Researcher: The target is a ketosteroid isomerase homolog from Mesorhizobium, with this sequence: MSSFAEFMERREAAAEAYVRGRSDKVEAMASETEPSTFFGPDGKVLAGRSAIVASYQAGASRFGSDGESRLDVMQSAEGGDIAYWCGIQRAIVEMDGKAVPMNLRVTELFRREDGDWRLVHRHADFLRE

The starting binder is this nanobody, numbered sequentially like the target: EVQLVESGGGLVQPGGSLRLSCAASGFTFSDAEMSWVRQAPGKGLEWIGRIFSSGHTKYNPSLKSLVTISRDNSKNTLYLQMNSLRAEDTATYYCAKRKYGLLSDDKGIGGLAYWGQGTTVTVSS

Backbone model:
Amino acid sequence: MSSFAEFMERREAAAEAYVRGRSDKVEAMASETEPSTFFGPDGKVLAGRSAIVASYQAGASRFGSDGESRLDVMQSAEGGDIAYWCGIQRAIVEMDGKAVPMNLRVTELFRREDGDWRLVHRHADFLRE
Amino acid sequence: EVQLVESGGGLVQPGGSLRLSCAASGFTFSDAEMSWVRQAPGKGLEWIGRIFSSGHTKYNPSLKSLVTISRDNSKNTLYLQMNSLRAEDTATYYCAKRKYGLLSDDKGIGGLAYWGQGTTVTVSS
Repeated sequence: MSSFAEFMERREAAAEAYVRGRSDKVEAMASETEPSTFFGPDGKVLAGRSAIVASYQAGASRFGSDGESRLDVMQSAEGGDIAYWCGIQRAIVEMDGKAVPMNLRVTELFRREDGDWRLVHRHADFLRE
Repeated sequence: EVQLVESGGGLVQPGGSLRLSCAASGFTFSDAEMSWVRQAPGKGLEWIGRIFSSGHTKYNPSLKSLVTISRDNSKNTLYLQMNSLRAEDTATYYCAKRKYGLLSDDKGIGGLAYWGQGTTVTVSS
């Protein structure tokens, strides 16, 4: 069983992989139980593991291999089987060979499932600077 | 407790090569983003580059042609290969670890919360 701090290191690594076109790590962190929800920066609501995993796969397929991502955590806490972070995901993605800034305001909720943390809710929208 | 110990420094002639090592402990090395940073005598810190958990690297553009960062997760070891060394490469070289959640900056050093004591490289005839 990993601590939440150890999990958050893996969560940041998964985000780095995602912006470089690999969705396998974020898929592995998705909740296996219901309900699970994803409010994307396009304003859409996804519910359920299948829709969320498909969205990860579709998003990652648009990215080249030269992206990077950092999670700037402004708040986080854990209590029992629930934990969260919120802050800014600062990313650069490669799309059509060009570096594109993709900075998001993010809140994510996790639930402990089968001895590890799983993402049960993500809310993201574009950071206006 | 995070511990980082650099080694491999020493005296080298101009044009020479050197590989520095950083032995890491106290955290899951394979999940960590790691960096090399150097400080020339009397100067500020200069970020050399970083290596993500995936093995992907990013470099300071002014040093990109001179250095290669690699990692061996089975040995919990970070490496810096330096080639074609010049007198201006004389510096103390530090291995550093990002702590998740610290705010990033544009100089490459933001978020580096854990530092080794450094190893000194002297490039001189």

Modeller: All structures and effects on binding here are computed predictions, not measurements.

Researcher: The first candidate has H to I at position 56, in the binder's CDR2. What happens?

Modeller: The histidine rests against target R20 and hydrogen-bonds to it. With isoleucine, the binder is predicted to bind much more weakly. No reliable pose emerges, but a hydrocarbon side chain cannot make that hydrogen bond, which probably contributes.

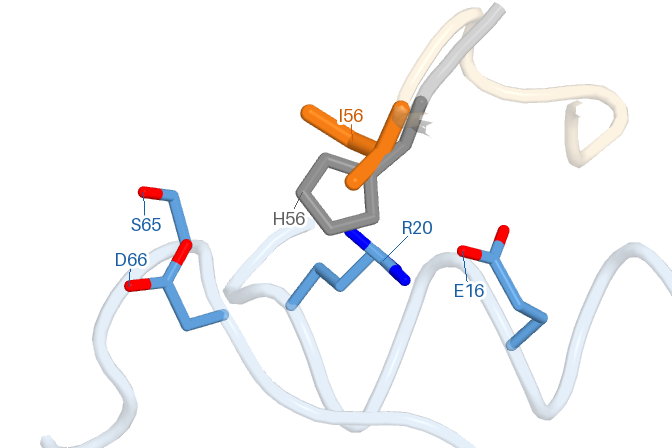
H to I at binder position 56, with the old side chain in gray, the new one in orange, and target E16, R20, S65 and D66 in blue. These views use one predicted model apiece and draw its polar contacts as dashes; some don't hold up in repeat predictions, and the text doesn't count them.

Researcher: And H to S at position 56, facing the same target R20?

Modeller: Predicted affinity is lower than for the start, which remains the working design. The new contacts are uncertain. Serine is polar, but may be too short to reach the histidine's partner.

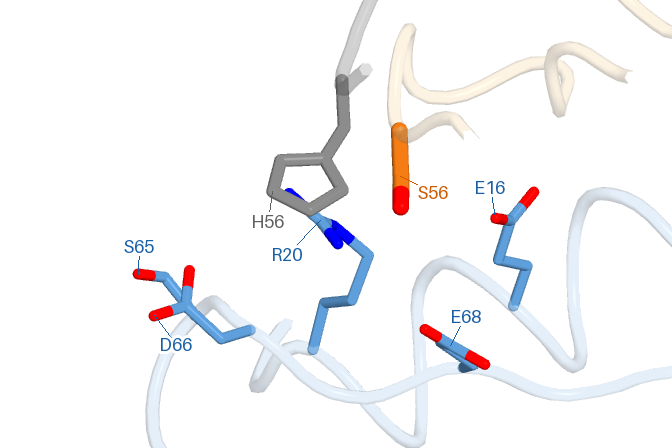
H to S at binder position 56, near target E16, R20 and E68.

Researcher: What about F to T at position 52 together with S to R at position 54?

Modeller: Binder F52 lies against target E16, and binder S54 hydrogen-bonds to target E16 and R20. This candidate is expected to be a much weaker binder. It has no dependable pose. A long, positive arginine may fit poorly beside target R20, though either replacement could be responsible.

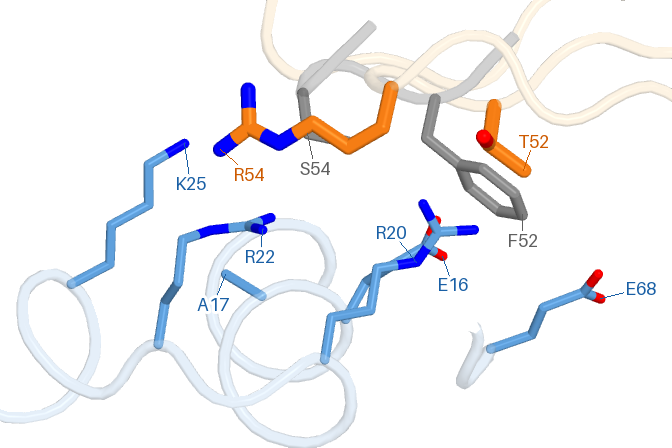
F to T at binder position 52 and S to R at position 54, with target E16, A17 and R20.

Researcher: Suppose F to Y at position 52 comes with K to D at position 97.

Modeller: The phenylalanine contacts target E16, while binder K97, in CDR3, forms a salt bridge with target E9. Predicted affinity is far lower, and the geometry is unresolved. Aspartate would turn attraction to target E9 into repulsion, a plausible cause, but the tyrosine's share is unknown.

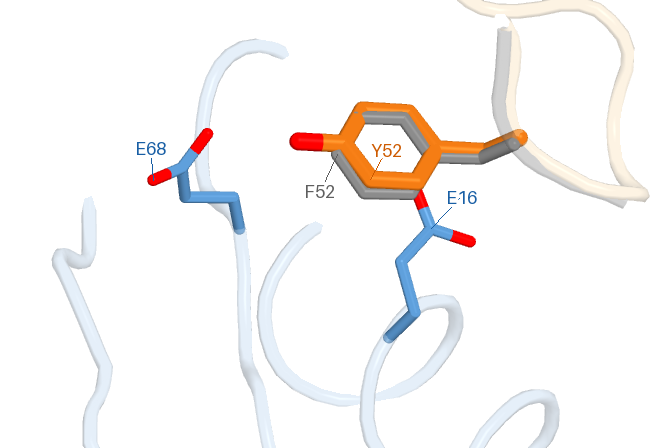
F to Y at binder position 52, overlaid on the earlier pose beside target E16 and E68.

Researcher: How about K to H at position 97 with L to E at position 102?

Modeller: The lysine pairs with target E9, and binder L102 only grazes target D72. The pair is predicted to bind much more weakly, with no clear placement. Mostly neutral histidine would likely lose the salt bridge, and glutamate might repel target D72. These effects cannot be separated.

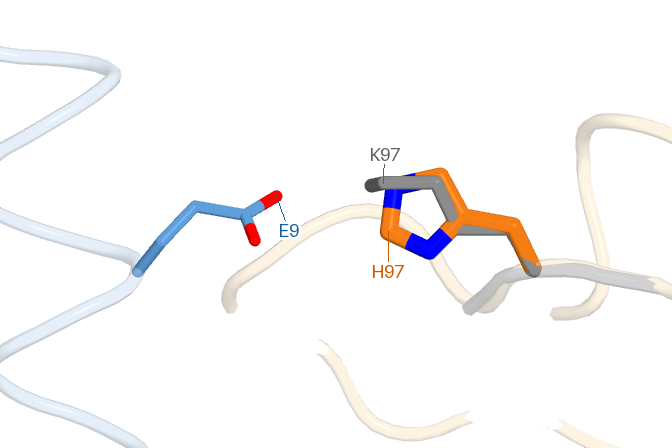
K to H at binder position 97, overlaid on the earlier pose beside target E9.

Researcher: What does L to I at position 103 do?

Modeller: This CDR3 leucine sits against target D72. Predicted affinity is essentially unchanged, so the leucine stays. Isoleucine makes the same contact, suggesting that either branching pattern fits.

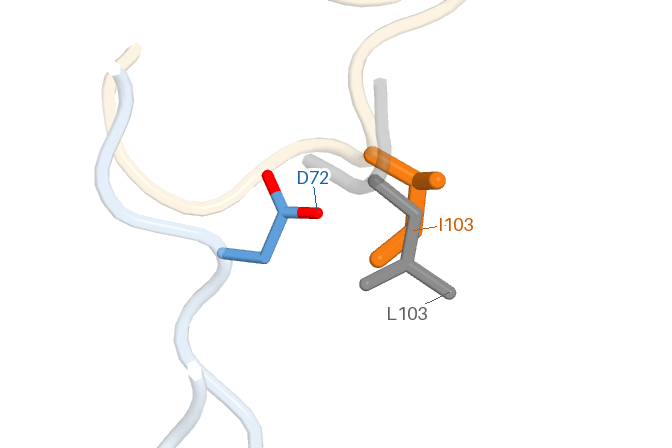
L to I at binder position 103, next to target D72.

Researcher: And F to S at position 52, by itself?

Modeller: That removes the ring lying against target E16. The candidate is predicted to bind more tightly and becomes the working design. Serine hydrogen-bonds to target E16, and a small hydroxyl group probably suits that carboxylate better than a bulky ring does.

Other contacts shift too. The backbone of binder S54 now bonds to target E16, while binder D31 and R50 settle against target E9 and R70, respectively. Binder S54 loses its hydrogen bond to target R20, binder K58 its bond to the backbone of target D66, and binder Y100 its contact with target A5.

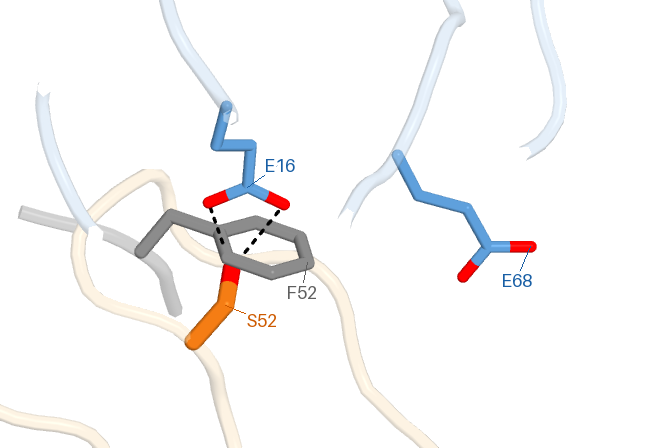
F to S at binder position 52, with target E16 and E68.

Researcher: In CDR1, what comes of A to L at position 32?

Modeller: The alanine just brushes target E9. With leucine, predicted affinity is much lower than for the working design. There is no trustworthy pose, but the larger side chain may crowd the place where target E9 meets binder K97.

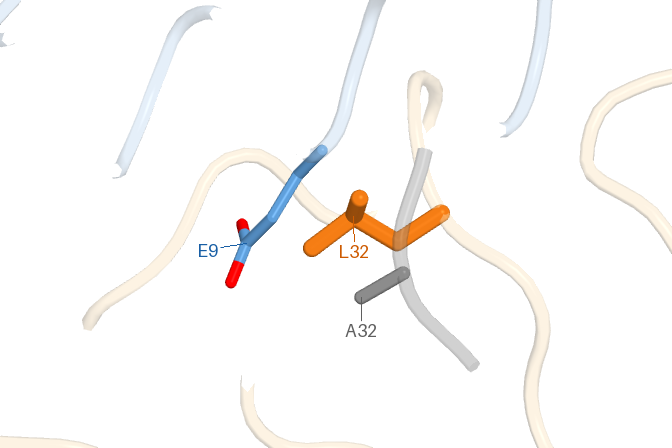
A to L at binder position 32, near target E9.

Researcher: Take R to M at position 98 along with Y to L at position 100.

Modeller: Binder R98 forms a salt bridge with target E12 and a hydrogen bond with the backbone of target L71, despite lying near the positive target R70. Binder Y100 nestles against target M8, E9, E12 and V73, and hydrogen-bonds to that E12. A far weaker binder is expected, and its contacts are unclear. Both new side chains are nonpolar, so lost polar bonds are a likely cause, though neither position can be singled out.

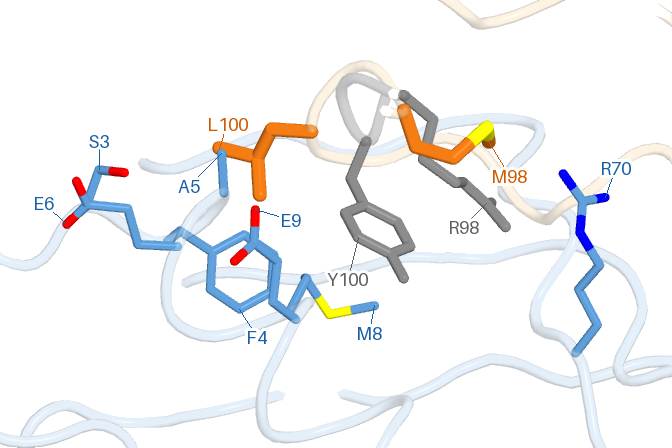
R to M at binder position 98 and Y to L at position 100, overlaid on the earlier pose with target A5, M8, E9 and R70.

Researcher: What about F to Y at position 27?

Modeller: This CDR1 phenylalanine has only a glancing contact with target E9. The candidate is predicted to bind about as tightly as before and is not carried forward. Tyrosine is just as peripheral, so its hydroxyl apparently adds little.

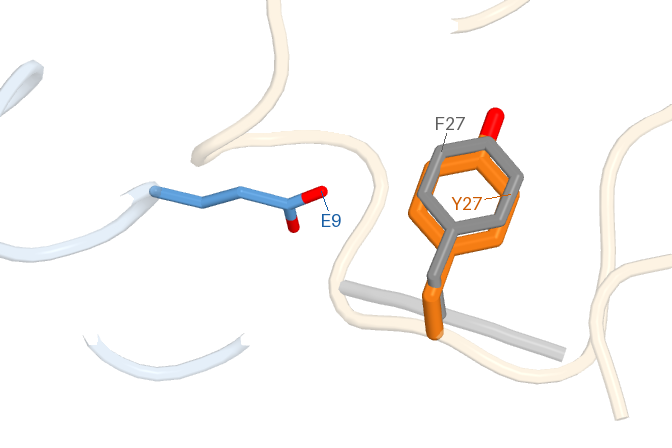
F to Y at binder position 27, near target E9.

Researcher: How does H to N at position 56 fare with S to E at position 104?

Modeller: In the working design, binder H56 now leans on target E68, and binder S104 scarcely reaches target R70. Predicted affinity is higher, and both replacements are kept. Asparagine preserves the contact with target E68, while glutamate forms a salt bridge with target R70, although it also approaches the negative target D72. The bridge may outweigh that repulsion, but neither replacement appears alone, so the credit belongs to the pair.

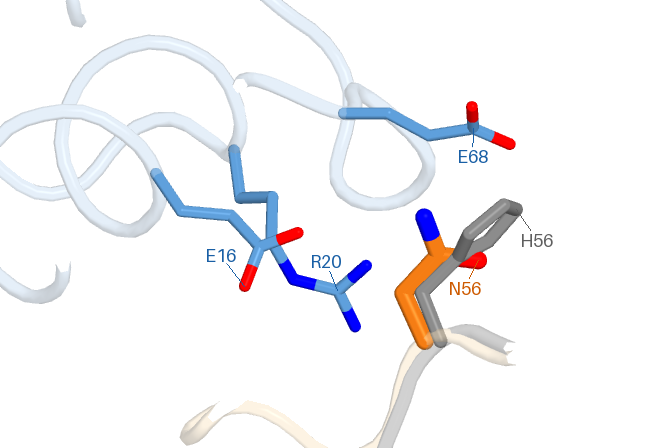
H to N at binder position 56, with target E16, R20 and E68.

Researcher: And S to D at position 52 with S to T at position 53?

Modeller: Binder S52 hydrogen-bonds to target E16, and binder S53 lightly touches target A13 and E16. This candidate is predicted to bind far more weakly. Its pose is uncertain. Aspartate would put a negative charge where a hydroxyl meets the target's glutamate, which seems unfavorable, and threonine's extra methyl could also matter.

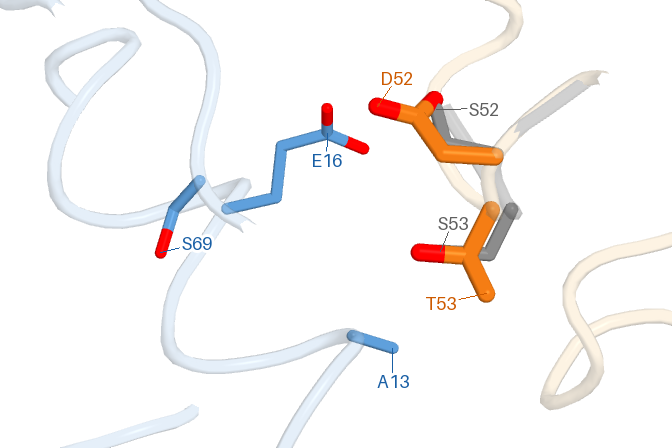
S to D at binder position 52 and S to T at position 53, overlaid on the earlier pose with target A13, E16 and S69.

Researcher: What happens with R to K at position 50?

Modeller: Binder R50 lies against target R70 even though both are positive. Lysine is expected to give a much weaker binder, with no reliable pose. Arginines can stack their flat guanidinium groups, and lysine may be unable to reproduce such a contact.

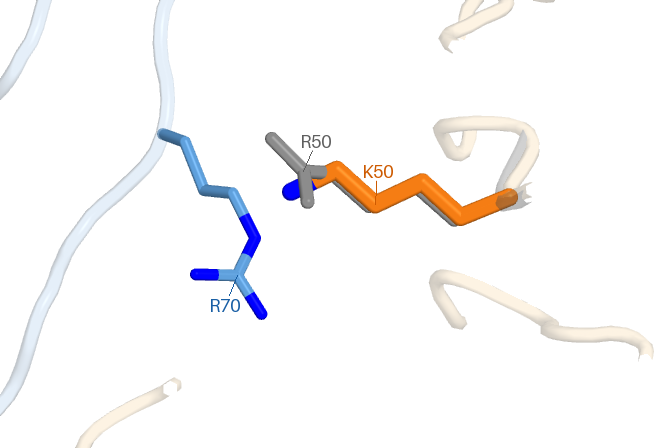
R to K at binder position 50, overlaid on the earlier pose beside target R70.

Researcher: Consider R to Q at position 98 with Y to T at position 100.

Modeller: The arginine holds target E12 and the backbone of target L71, and the tyrosine covers target M8, E9, E12 and V73. Predicted affinity is far lower, and no new contacts can be assigned. Polarity alone seems insufficient here: the charge, the large ring or both probably matter.

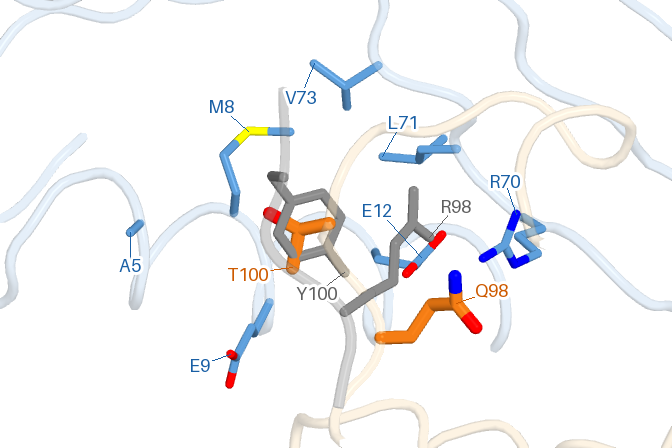
R to Q at binder position 98 and Y to T at position 100, overlaid on the earlier pose with target M8, E12, L71 and V73.

Researcher: What about E to D at position 33?

Modeller: This CDR1 glutamate forms a salt bridge with target R70 and sits near the negative target E12. The aspartate candidate is predicted to bind much more weakly. Yet both relationships persist, and only the contact between binder S54 and target R20 disappears. The contacts do not explain so large a drop.

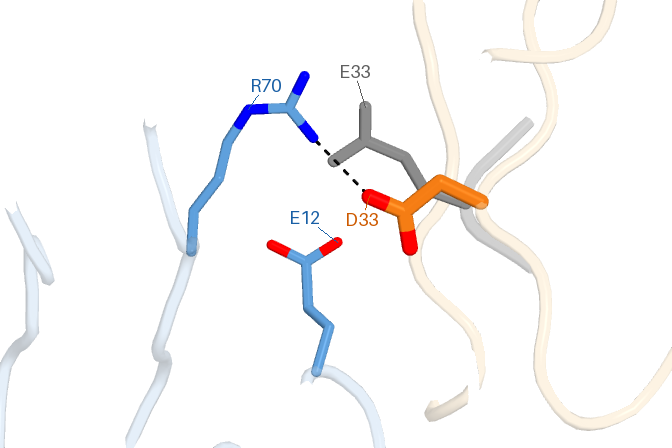
E to D at binder position 33, with target E12 and R70.

Researcher: And R to Q at position 50?

Modeller: That again replaces the arginine resting on target R70. Predicted affinity is much lower, and the placement is unclear. Since both lysine and neutral glutamine fare poorly, arginine's shape or bonding pattern probably matters more than charge alone.

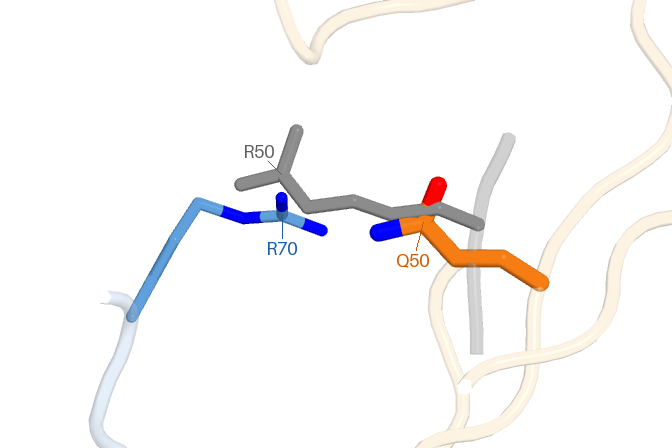
R to Q at binder position 50, near target R70.

Researcher: How does S to Y at position 53 turn out?

Modeller: The serine only skims target A13 and E16. With tyrosine, the candidate is expected to be a weaker binder, so serine stays. The new side chain lies across target A13, E16 and A17 and hydrogen-bonds to the backbone of that A17, while binder S54 stops packing against target E16. Its bulk may disturb that neighbor enough to outweigh the added contacts.

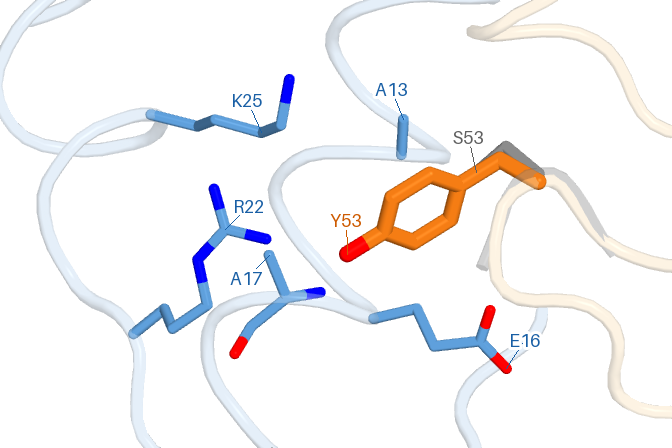
S to Y at binder position 53, with target A13, E16 and A17.

Researcher: What does L to A at position 102 do?

Modeller: This CDR3 leucine has no consistent contact with the target in the working design. The alanine candidate is predicted to bind much more tightly and is carried forward. Alanine itself hardly meets target R70, but binder R98 now packs against that arginine, and binder Y100 reaches target F4 and A5, giving up its contact with target E9 and its hydrogen bond to target E12. Binder E33 is also no longer close to target E12. The benefit is probably indirect, with a small, uncharged side chain letting the loop settle differently.

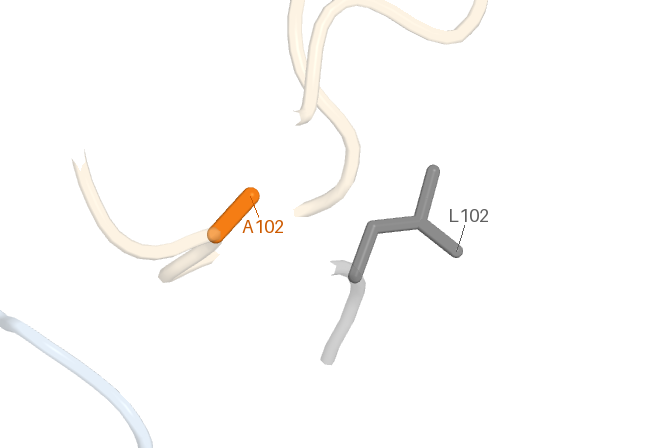
L to A at binder position 102, with the earlier binder overlaid on the new pose.

Researcher: Which design is best overall?

Modeller: The one combining F to S at position 52, H to N at position 56, L to A at position 102 and S to E at position 104. Its predicted affinity is far higher than the start's, and its interface is modelled with confidence. Its sequence is: EVQLVESGGGLVQPGGSLRLSCAASGFTFSDAEMSWVRQAPGKGLEWIGRISSSGNTKYNPSLKSLVTISRDNSKNTLYLQMNSLRAEDTATYYCAKRKYGALEDDKGIGGLAYWGQGTTVTVSS

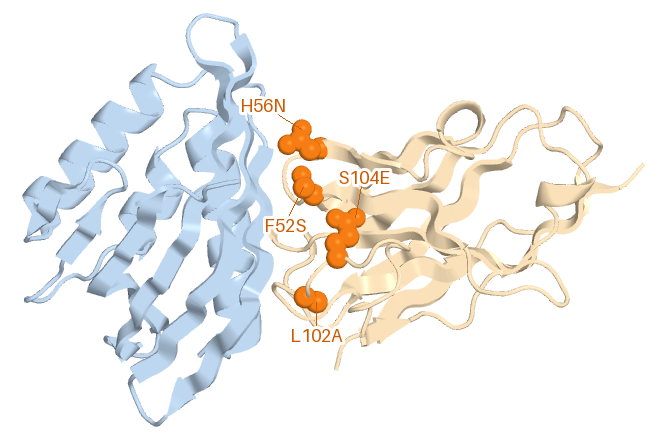
The whole final complex, with the target in pale blue, the binder in pale orange and the side chains that differ from the start as orange spheres.

Researcher: So what does this target want from a binder?

Modeller: The predictions favor matched charges: binder K97 and R98 against the target's helical E9 and E12, and binder E33 and E104 around R70 on a target strand. Binder R50 also rests on that arginine. Close substitutes are not necessarily tolerated, as lysine at position 50 and aspartate at position 33 show.

In CDR2, they favor compact polar side chains. Binder S52 and S54 hydrogen-bond to target E16, and in the final complex binder N56 bonds to target E16, R20 and the backbone of G67.

In CDR3, they favor keeping the aromatic Y100, which covers target F4, A5, M8 and V73 and hydrogen-bonds to target S76, though it is only ever replaced together with binder R98. Binder G101 pairs backbone to backbone with target V73, position 102 does best with a small alanine, and position 103 accepts leucine or isoleucine against target D72.

The predictions argue against bulky side chains at binder positions 32 and 53, and against isoleucine or serine at position 56. Less certainly, because the evidence comes from paired replacements, they also argue against facing target E9 or E16 with an acid, or removing the positive charges at binder positions 97 and 98.